The target is a pyridoxamine 5'-phosphate oxidase family protein from an unclassified Halobaculum.

Target sequence: MTHRTGDVDALVDNEMSETALEAALREHGTGVLSLANDGEAYAIPVSFGYDGERCYFVFIGYHEPSTKSTFAESTERATLTVYDVDGRDDWHSVNVRGRLTKLGEDDWTAAREAIGDNGWYPGLFRGADPRGRVDLWALEVEELTGYESA

Starting nanobody, numbered sequentially along the chain: QVQLVESVGGLVQPGDSLRLSCAASGPGFEDYGIAWFRQVPGKEREFVSHISSDGRTLYADSVEGRFTISRDSAKRTVYLQMNTLAPEDTAAYYCAAFKGSEHLAFVQQMYDSWGQGTLVTVSS

Predicted complex (target, then binder):
């Protein structure tokens, strides 16, 4: 097992093209959003919409501020990870990095269009309480990187 | 772009039933999910029920088992059958439409077309 010796070029050769990265973000509607507060990391599964420049998230809190809302308020720059594994030789992983910003009422038209149809939303399958507060957030895409199987 | 009109509501007694309809005009009804929301004066609008463009249904916990949503594509109409009505069901009822994932059906900000509302009063 000598794979580590001199094999940096093999990892670089698996980098996704810009076209493949864009396609992955448009094809997938779920991922993991990593947040930070005072040195503590907090990661959550999220649904998102992508418009080519921003990823949009709808956060649903119940009656009180949630941990995700508290961490999102404290996070200036976040990472969204999107991945798919269909088998040992059939996978890809994408990291989206950028500034995380809370949006207002004027942003809902663009967000509605970008969010569109997605197949997964945390909490929607059971016990969802529609009386929860709804906040709109965006990740400004500043860095887009990814790797895929050969 | 879809325009929505609710049927006339009514005044009923506890335990009664009432059926509301939401008639749609304009292009693309078959592509829209339709929801009912309700609002008591001074309170936030509350999700009641949704039916997707292909007929999948979703209900708020407070009405599941008592209310039934259905759609008739030929008449371009969505119905809300409300059974076992109680005074807490008293509200203005609104239908609303959007194209999108039913997973966000309870998020009122996702709806871009709304009816004008109809009052249902259940006497106390």
């Amino acid at each position: 097992m000598t794979h580590r010796t001199g094999d940096v070029d093999a990892l670089v050769d698996n980098e996704m093209s810009e076209t493949a990265l864009e396609a992955a973000l448009r094809e997938h509607g779920t991922g993991v959003l990593s947040l930070a507060n005072d040195g503590e990391a907090y990661a959550i599964p999220v649904s998102f919409g992508y418009d080519g420049e921003r990823c949009y998230f709808v956060f649903i809190g119940y009656h009180e501020p949630s941990t995700k809302s508290t961490f999102a308020e404290s996070t200036e720059r976040a990472t969204l990870t999107v991945y798919d594994v269909d088998g040992r030789d059939d996978w890809h992983s994408v990291n989206v990095r950028g500034r995380l910003t809370k949006l207002g009422e004027d942003d809902w038209t663009a967000a509605r269009e970008a969010i569109g149809d997605n197949g997964w939303y945390p909490g929607l399958f059971r016990g969802a309480d529609p009386r929860g507060r709804v906040d709109l957030w965006a990740l400004e895409v500043e860095e887009l990187t990814g790797y895929e199987s050969a | 772009q879809v325009q929505l009109v609710e049927s006339v509501g009514g005044l009923v007694q506890p335990g009664d039933s009432l059926r509301l309809s939401c008639a749609a005009s304009g292009p693309g009804f078959e592509d829209y999910g339709i929801a009912w929301f309700r609002q008591v004066p001074g309170k936030e609008r509350e999700f009641v029920s949704h039916i997707s463009s292909d007929g999948r249904t979703l209900y708020a916990d407070s009405v599941e088992g008592r209310f039934t949503i259905s759609r008739d594509s030929a008449k371009r109409t969505v119905y809300l059958q409300m059974n076992t009505l109680a005074p807490e069901d008293t509200a203005a009822y609104y239908c609303a439409a959007f194209k999108g994932s039913e997973h966000l059906a309870f998020v009122q900000q996702m709806y871009d077309s709304w009816g004008q509302g109809t009052l249902v009063t259940v006497s106390s």

Every structure and binding outcome here is a computed prediction, and none has been measured.

## Design 1: positions 101 and 104

Mutating the binder's serine 101 to aspartate and leucine 104 to asparagine is likely to be highly detrimental to binding relative to the incumbent, the best design so far. Both lie in the CDR3 loop, where Ser101 has no steady contact and Leu104 rests against target Tyr121. The variant has no reliable pose, perhaps because a polar amide replaces a hydrophobic partner for that ring. The starting design remains the incumbent.

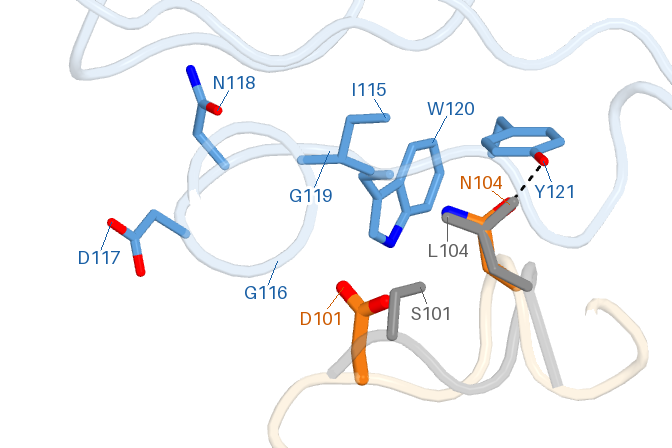
Leucine 104 to asparagine and serine 101 to aspartate near target Ile115 through Tyr121, with old side chains gray, new ones orange and target residues blue. The close-ups each come from a single predicted structure, whose polar contacts are dashed; the text goes by what most predictions agree on, which may be fewer bonds.

## Design 2: positions 106 and 107

After phenylalanine 106 to arginine and valine 107 to arginine, predicted binding moves sharply downward. In the incumbent, both CDR3 residues contact target Ile60, with Phe106 also reaching Pro130 and Val107 reaching Val134. This nonpolar patch probably cannot compensate for burying two charges, and the variant cannot be placed with confidence.

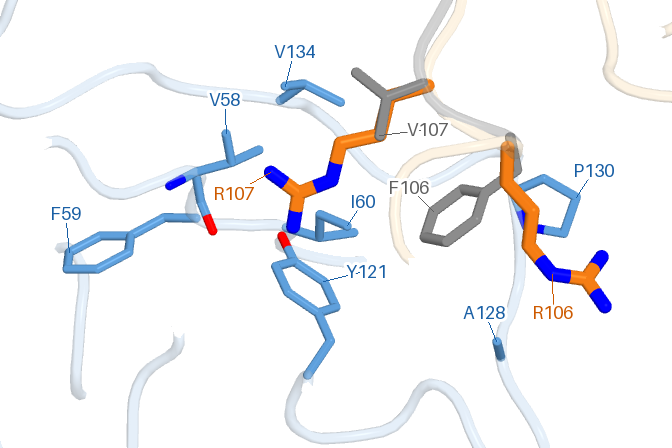
Arginines at 106 and 107, overlaid on the incumbent's pose near target Ile60, Pro130 and Val134.

## Design 3: positions 102, 106 and 110

For glutamate 102 to glycine, phenylalanine 106 to leucine and methionine 110 to aspartate, the model expects binding to fall steeply. Glu102 has no stable partner, but Met110, also in CDR3, lies against target Trp108 and Arg112. A short carboxylate is a plausible misfit beside tryptophan, although the uncertain pose leaves all three mutations under suspicion.

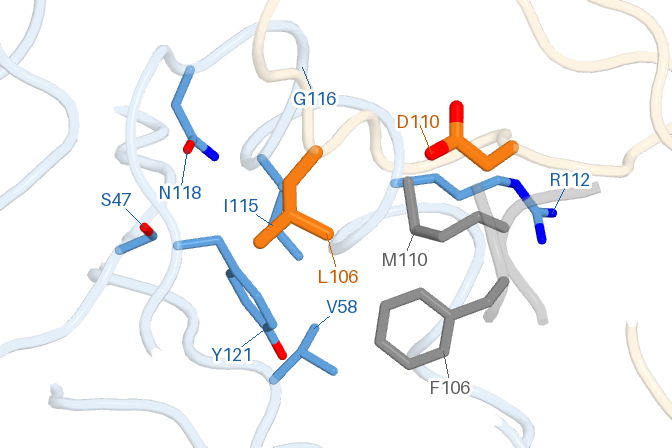
Phenylalanine 106 to leucine and methionine 110 to aspartate, overlaid on the incumbent's pose near target Val58, Arg112 and Ile115.

## Design 4: positions 106 and 107

With phenylalanine 106 to leucine and valine 107 to leucine, predicted binding goes down. Both positions stay hydrophobic, yet no dependable pose replaces their contacts around target Ile60. The loss is milder than with two arginines, suggesting that nonpolar character helps but shape also matters.

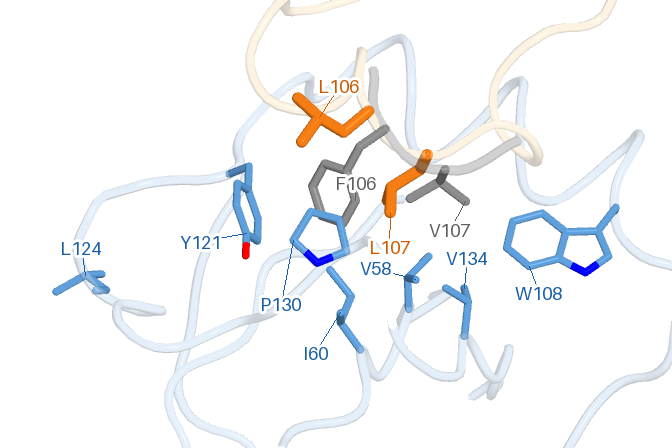
Leucines at 106 and 107 near target Ile60, Pro130 and Val134.

## Design 5: positions 110 and 111

The variant with methionine 110 to tyrosine and tyrosine 111 to isoleucine is predicted to engage the target far less strongly than the incumbent. Its placement is unresolved. A rigid ring may fit poorly where flexible methionine meets target Trp108 and Arg112. The binder's Tyr111 only grazes Arg112, so any role it has may be in supporting CDR3.

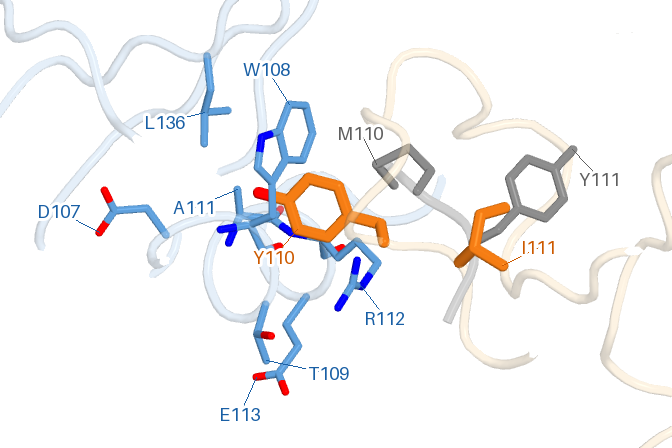
Methionine 110 to tyrosine and tyrosine 111 to isoleucine, overlaid on the incumbent's pose near target Trp108 and Arg112.

## Design 6: positions 101, 106 and 110

With serine 101 to phenylalanine, phenylalanine 106 to aspartate and methionine 110 to isoleucine, modelled association is strongly disfavored. The mutations add bulk at a small residue, charge at the contact with target Ile60 and branching at the contact with target Trp108. Any of these could explain why no convincing pose emerges.

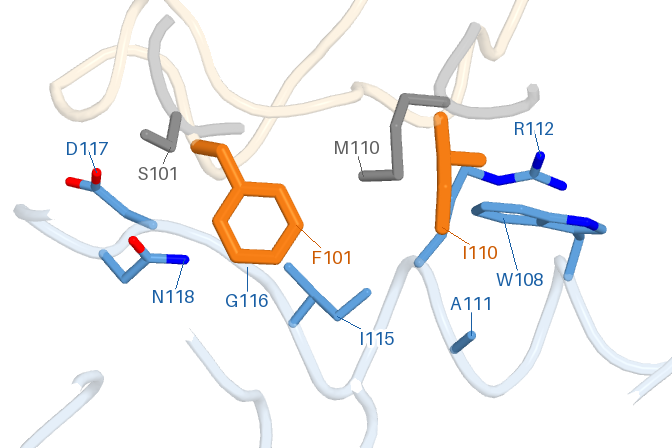
Serine 101 to phenylalanine and methionine 110 to isoleucine, overlaid on the incumbent's pose near target Trp108, Arg112 and Ile115.

## Design 7: positions 110 and 112

Methionine 110 to glutamate with aspartate 112 to tyrosine is likely to be very detrimental to binding. Both original CDR3 residues touch target Arg112, and the variant has no trustworthy pose. Glutamate could in principle pair with arginine, but it gives up the nonpolar tip that presumably suits target Trp108.

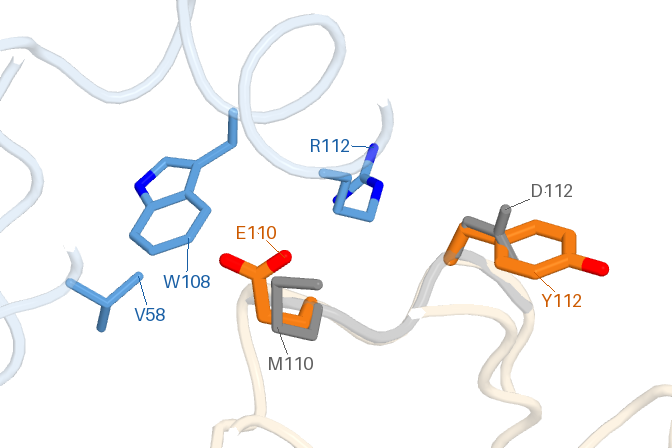
Methionine 110 to glutamate and aspartate 112 to tyrosine, overlaid on the incumbent's pose near target Trp108 and Arg112.

## Design 8: positions 103 and 112

After histidine 103 to asparagine and aspartate 112 to tyrosine, predicted binding moves neither up nor down. CDR3's His103 contacts target Tyr121 and Phe125, whereas Asn103 meets Tyr121, Pro122 and Gly123. The binder's Tyr112 still lies against target Arg112, and its Gln109 gains a hydrogen bond to target Glu105. Since Tyr112 is tolerated here, Glu110 is the likelier liability in design 7. The incumbent is unchanged.

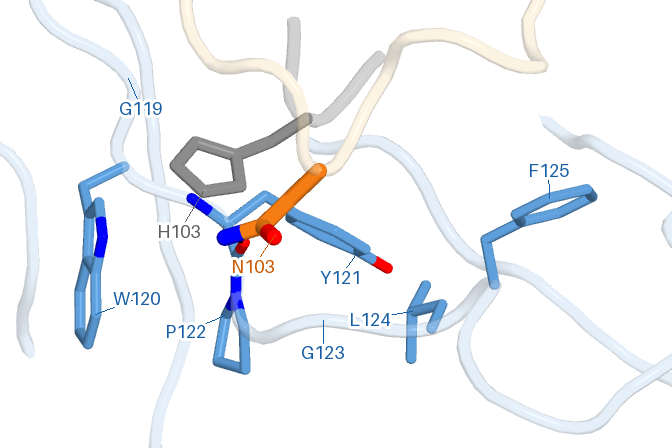
Histidine 103 to asparagine near target Tyr121, Pro122, Gly123 and Phe125.

## Design 9: positions 101, 104 and 112

For serine 101 to threonine, leucine 104 to tyrosine and aspartate 112 to proline, the model expects binding to hold. Thr101 brushes target Tyr121, while Tyr104 trades leucine's contact with that ring for target Val58 and Ile115, apparently an even hydrophobic exchange. Pro112 keeps the contact with target Arg112, which again seems not to need an acidic partner. None of these mutations is kept.

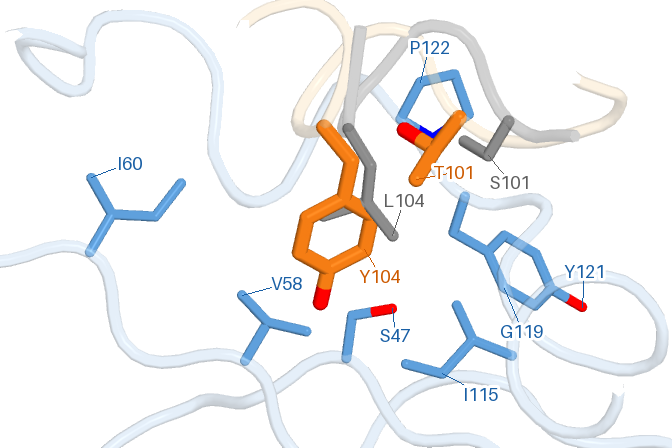
Leucine 104 to tyrosine and serine 101 to threonine near target Val58, Ile115 and Tyr121.

## Design 10: positions 106 and 111

With phenylalanine 106 to glutamine and tyrosine 111 to tryptophan, predicted binding drops heavily, and the pose becomes uncertain. Glutamine is probably too polar for target Ile60 and Pro130, while the larger ring at 111 may disturb the binder's loop.

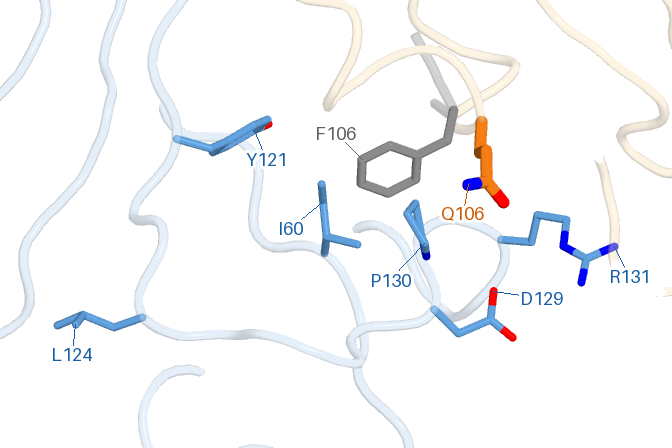
Phenylalanine 106 to glutamine near target Ile60, Leu124 and Pro130.

## Design 11: positions 106 and 109

The variant with phenylalanine 106 to leucine and glutamine 109 to aspartate is predicted to bind less strongly than the incumbent. CDR3's Gln109 leans on target Trp108 and makes a backbone hydrogen bond to Arg112. Shorter, charged aspartate may cover the tryptophan poorly, but no firm pose is available, and Leu106 appears in two earlier losses.

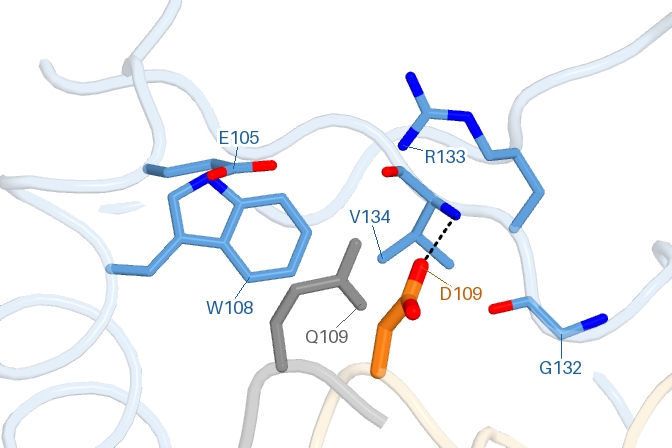
Glutamine 109 to aspartate near target Glu105, Trp108 and Val134.

## Design 12: positions 106 and 111

With phenylalanine 106 to tyrosine and tyrosine 111 to proline, modelled association is heavily disfavored. The first mutation adds a hydroxyl to the ring facing target Ile60 and Pro130, and the second constrains the binder's backbone. Without a settled pose, their effects cannot be separated.

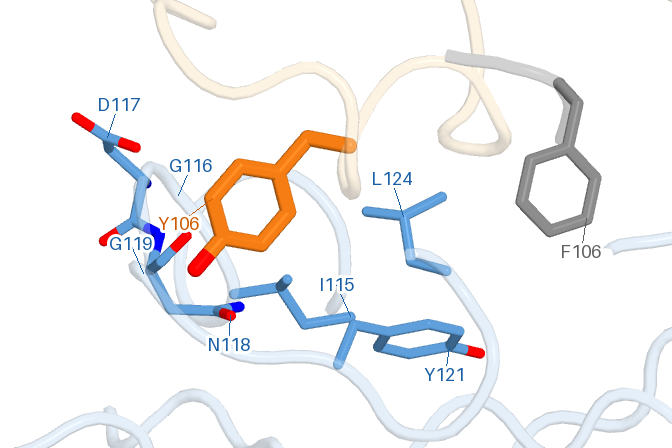
Phenylalanine 106 to tyrosine, overlaid on the incumbent's pose near target Ile115, Tyr121 and Leu124.

## Design 13: positions 101 and 112

Serine 101 to glycine with aspartate 112 to alanine is likely to benefit binding. Gly101 lightly touches target Pro122, Ala112 retains the contact with target Arg112, and the binder's His103 gains a hydrogen bond to target Ser47. Glycine's flexibility may let CDR3 settle closer, though neither mutation is tested alone. This design becomes the incumbent.

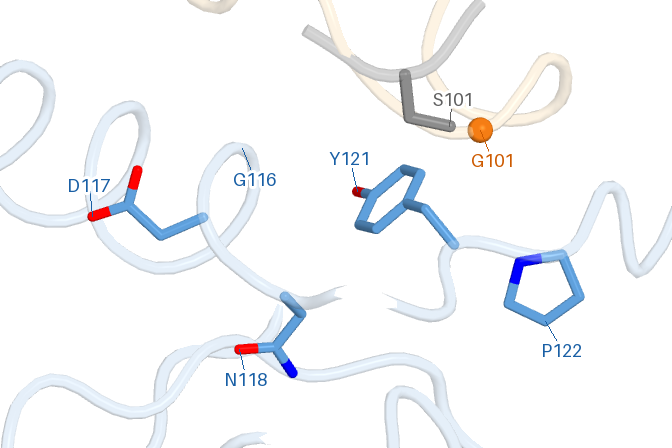
Serine 101 to glycine near target Gly116, Asp117 and Pro122.

## Design 14: positions 101 and 111

After glycine 101 to valine and tyrosine 111 to aspartate, predicted binding moves far downward, with no reliable pose. Valine might crowd the approach to target Pro122, but similarly shaped threonine is tolerated in design 9. That shifts some suspicion to the loss of the binder's Tyr111.

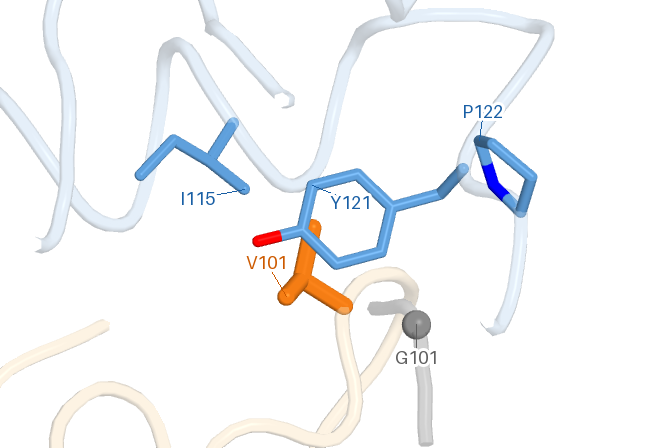
Glycine 101 to valine, overlaid on the incumbent's pose near target Ile115, Tyr121 and Pro122.

## Design 15: positions 101 and 111

For glycine 101 to isoleucine and tyrosine 111 to lysine, the model expects binding to fall sharply. The pose is again undetermined. Either charge at 111 now accompanies a large loss, which fits a structural role for tyrosine, although nonpolar bulk at 101 could also be responsible. Design 13 stays the incumbent.

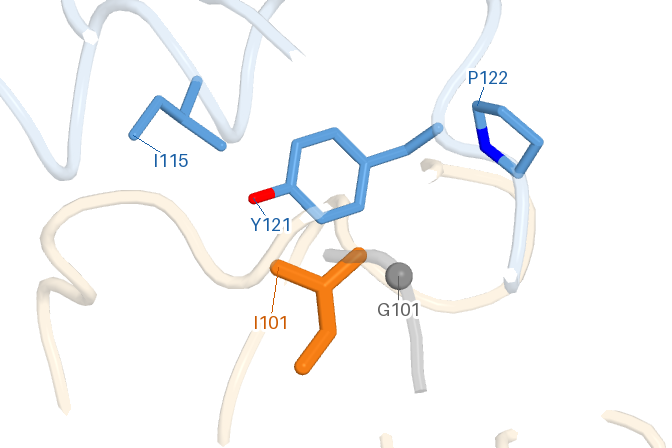
Glycine 101 to isoleucine, overlaid on the incumbent's pose near target Ile115, Tyr121 and Pro122.

## Design 16: positions 53 and 98

With serine 53 to lysine in CDR2 and phenylalanine 98 to methionine in CDR3, predicted binding goes up. Neither position has a steady target contact before or after, so direct contacts do not explain the gain. The pose shifts: the binder's His103 gains target Gly119 and its Phe106 gains Phe125, while Met110 loses Trp108. Both mutations are carried forward.

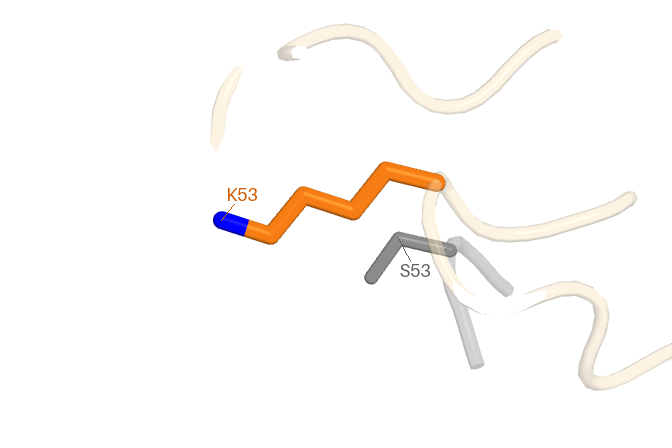
Serine 53 to lysine, with no target residue close enough to be drawn.

## Design 17: positions 99, 103 and 106

The variant with lysine 99 to threonine, histidine 103 to tyrosine and phenylalanine 106 to isoleucine is predicted to bind more strongly than the incumbent. The pose shifts again, and the faint contact at CDR3 position 99 moves from target Gly116 to Asp117. Tyr103 gives up histidine's hydrogen bond to target Ser47 and its contact with Phe125, but spans Ser47, Ile115, Gly119, Trp120 and Tyr121, a surface that seems suited to a larger ring. Ile106 meets target Leu124 in place of Ile60, Phe125, Ala128 and Pro130.

The binder's Lys53 now forms a salt bridge with target Asp117, and its Gly101 backbone hydrogen-bonds to Gly116 and Asp117. The gain may come from this rearrangement as a whole, and all three mutations are kept.

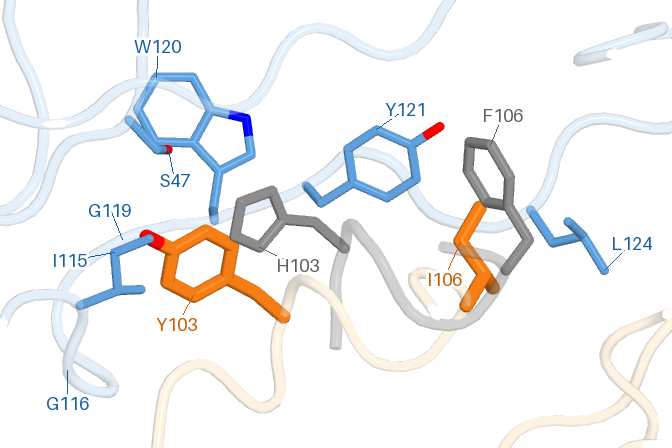
Histidine 103 to tyrosine and phenylalanine 106 to isoleucine near target Ser47, Ile115, Trp120, Tyr121 and Leu124.

## What the target favors

Design 17 is the best overall, with a confidently modelled interface and predicted binding far better than the start's.

Final sequence: QVQLVESVGGLVQPGDSLRLSCAASGPGFEDYGIAWFRQVPGKEREFVSHISKDGRTLYADSVEGRFTISRDSAKRTVYLQMNTLAPEDTAAYYCAAMTGGEYLAIVQQMYASWGQGTLVTVSS

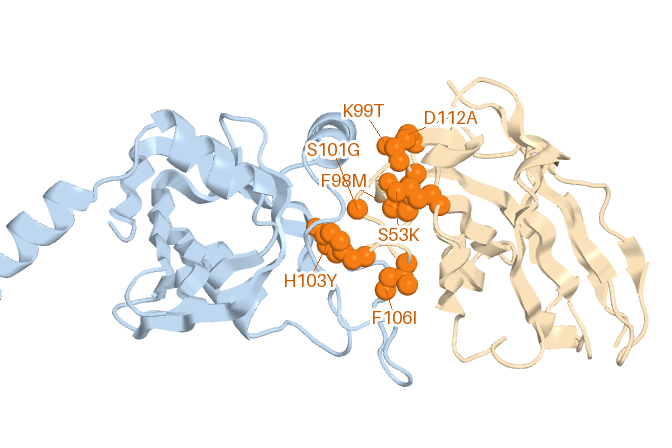
The final complex, with the target pale blue, the binder pale orange and side chains that differ from the start as orange spheres.

The predictions favor a largely hydrophobic CDR3 face: aromatic Tyr103 against the target's Ile115 to Tyr121 loop, Leu104 on Val58 and Ile115, Ile106 on Leu124, and compact Val107 on Ile60 and Val134. The binder's Gln109 and flexible Met110 cover target Trp108 and Arg112, with Met110 also reaching Ile115.

Polar contacts complete the interface. Small Gly101 brings its backbone to target Gly116 and Asp117, and Lys53 supplies a countercharge for Asp117. The binder's Glu102 also makes a backbone hydrogen bond to Asp117, though their like charges lie close. In the framework, Asp61 pairs with target Arg126, while Glu44 contacts Arg131 and hydrogen-bonds to the Gly132 backbone.

Binder position 112 appears permissive, accepting alanine, proline or tyrosine. The predictions argue against charged or amide side chains at 106, arginine at 107, asparagine at 104, aspartate at 109, bulk or charge at 101, and replacing Met110 or Tyr111. Because every design combines mutations, each of these preferences remains an inference.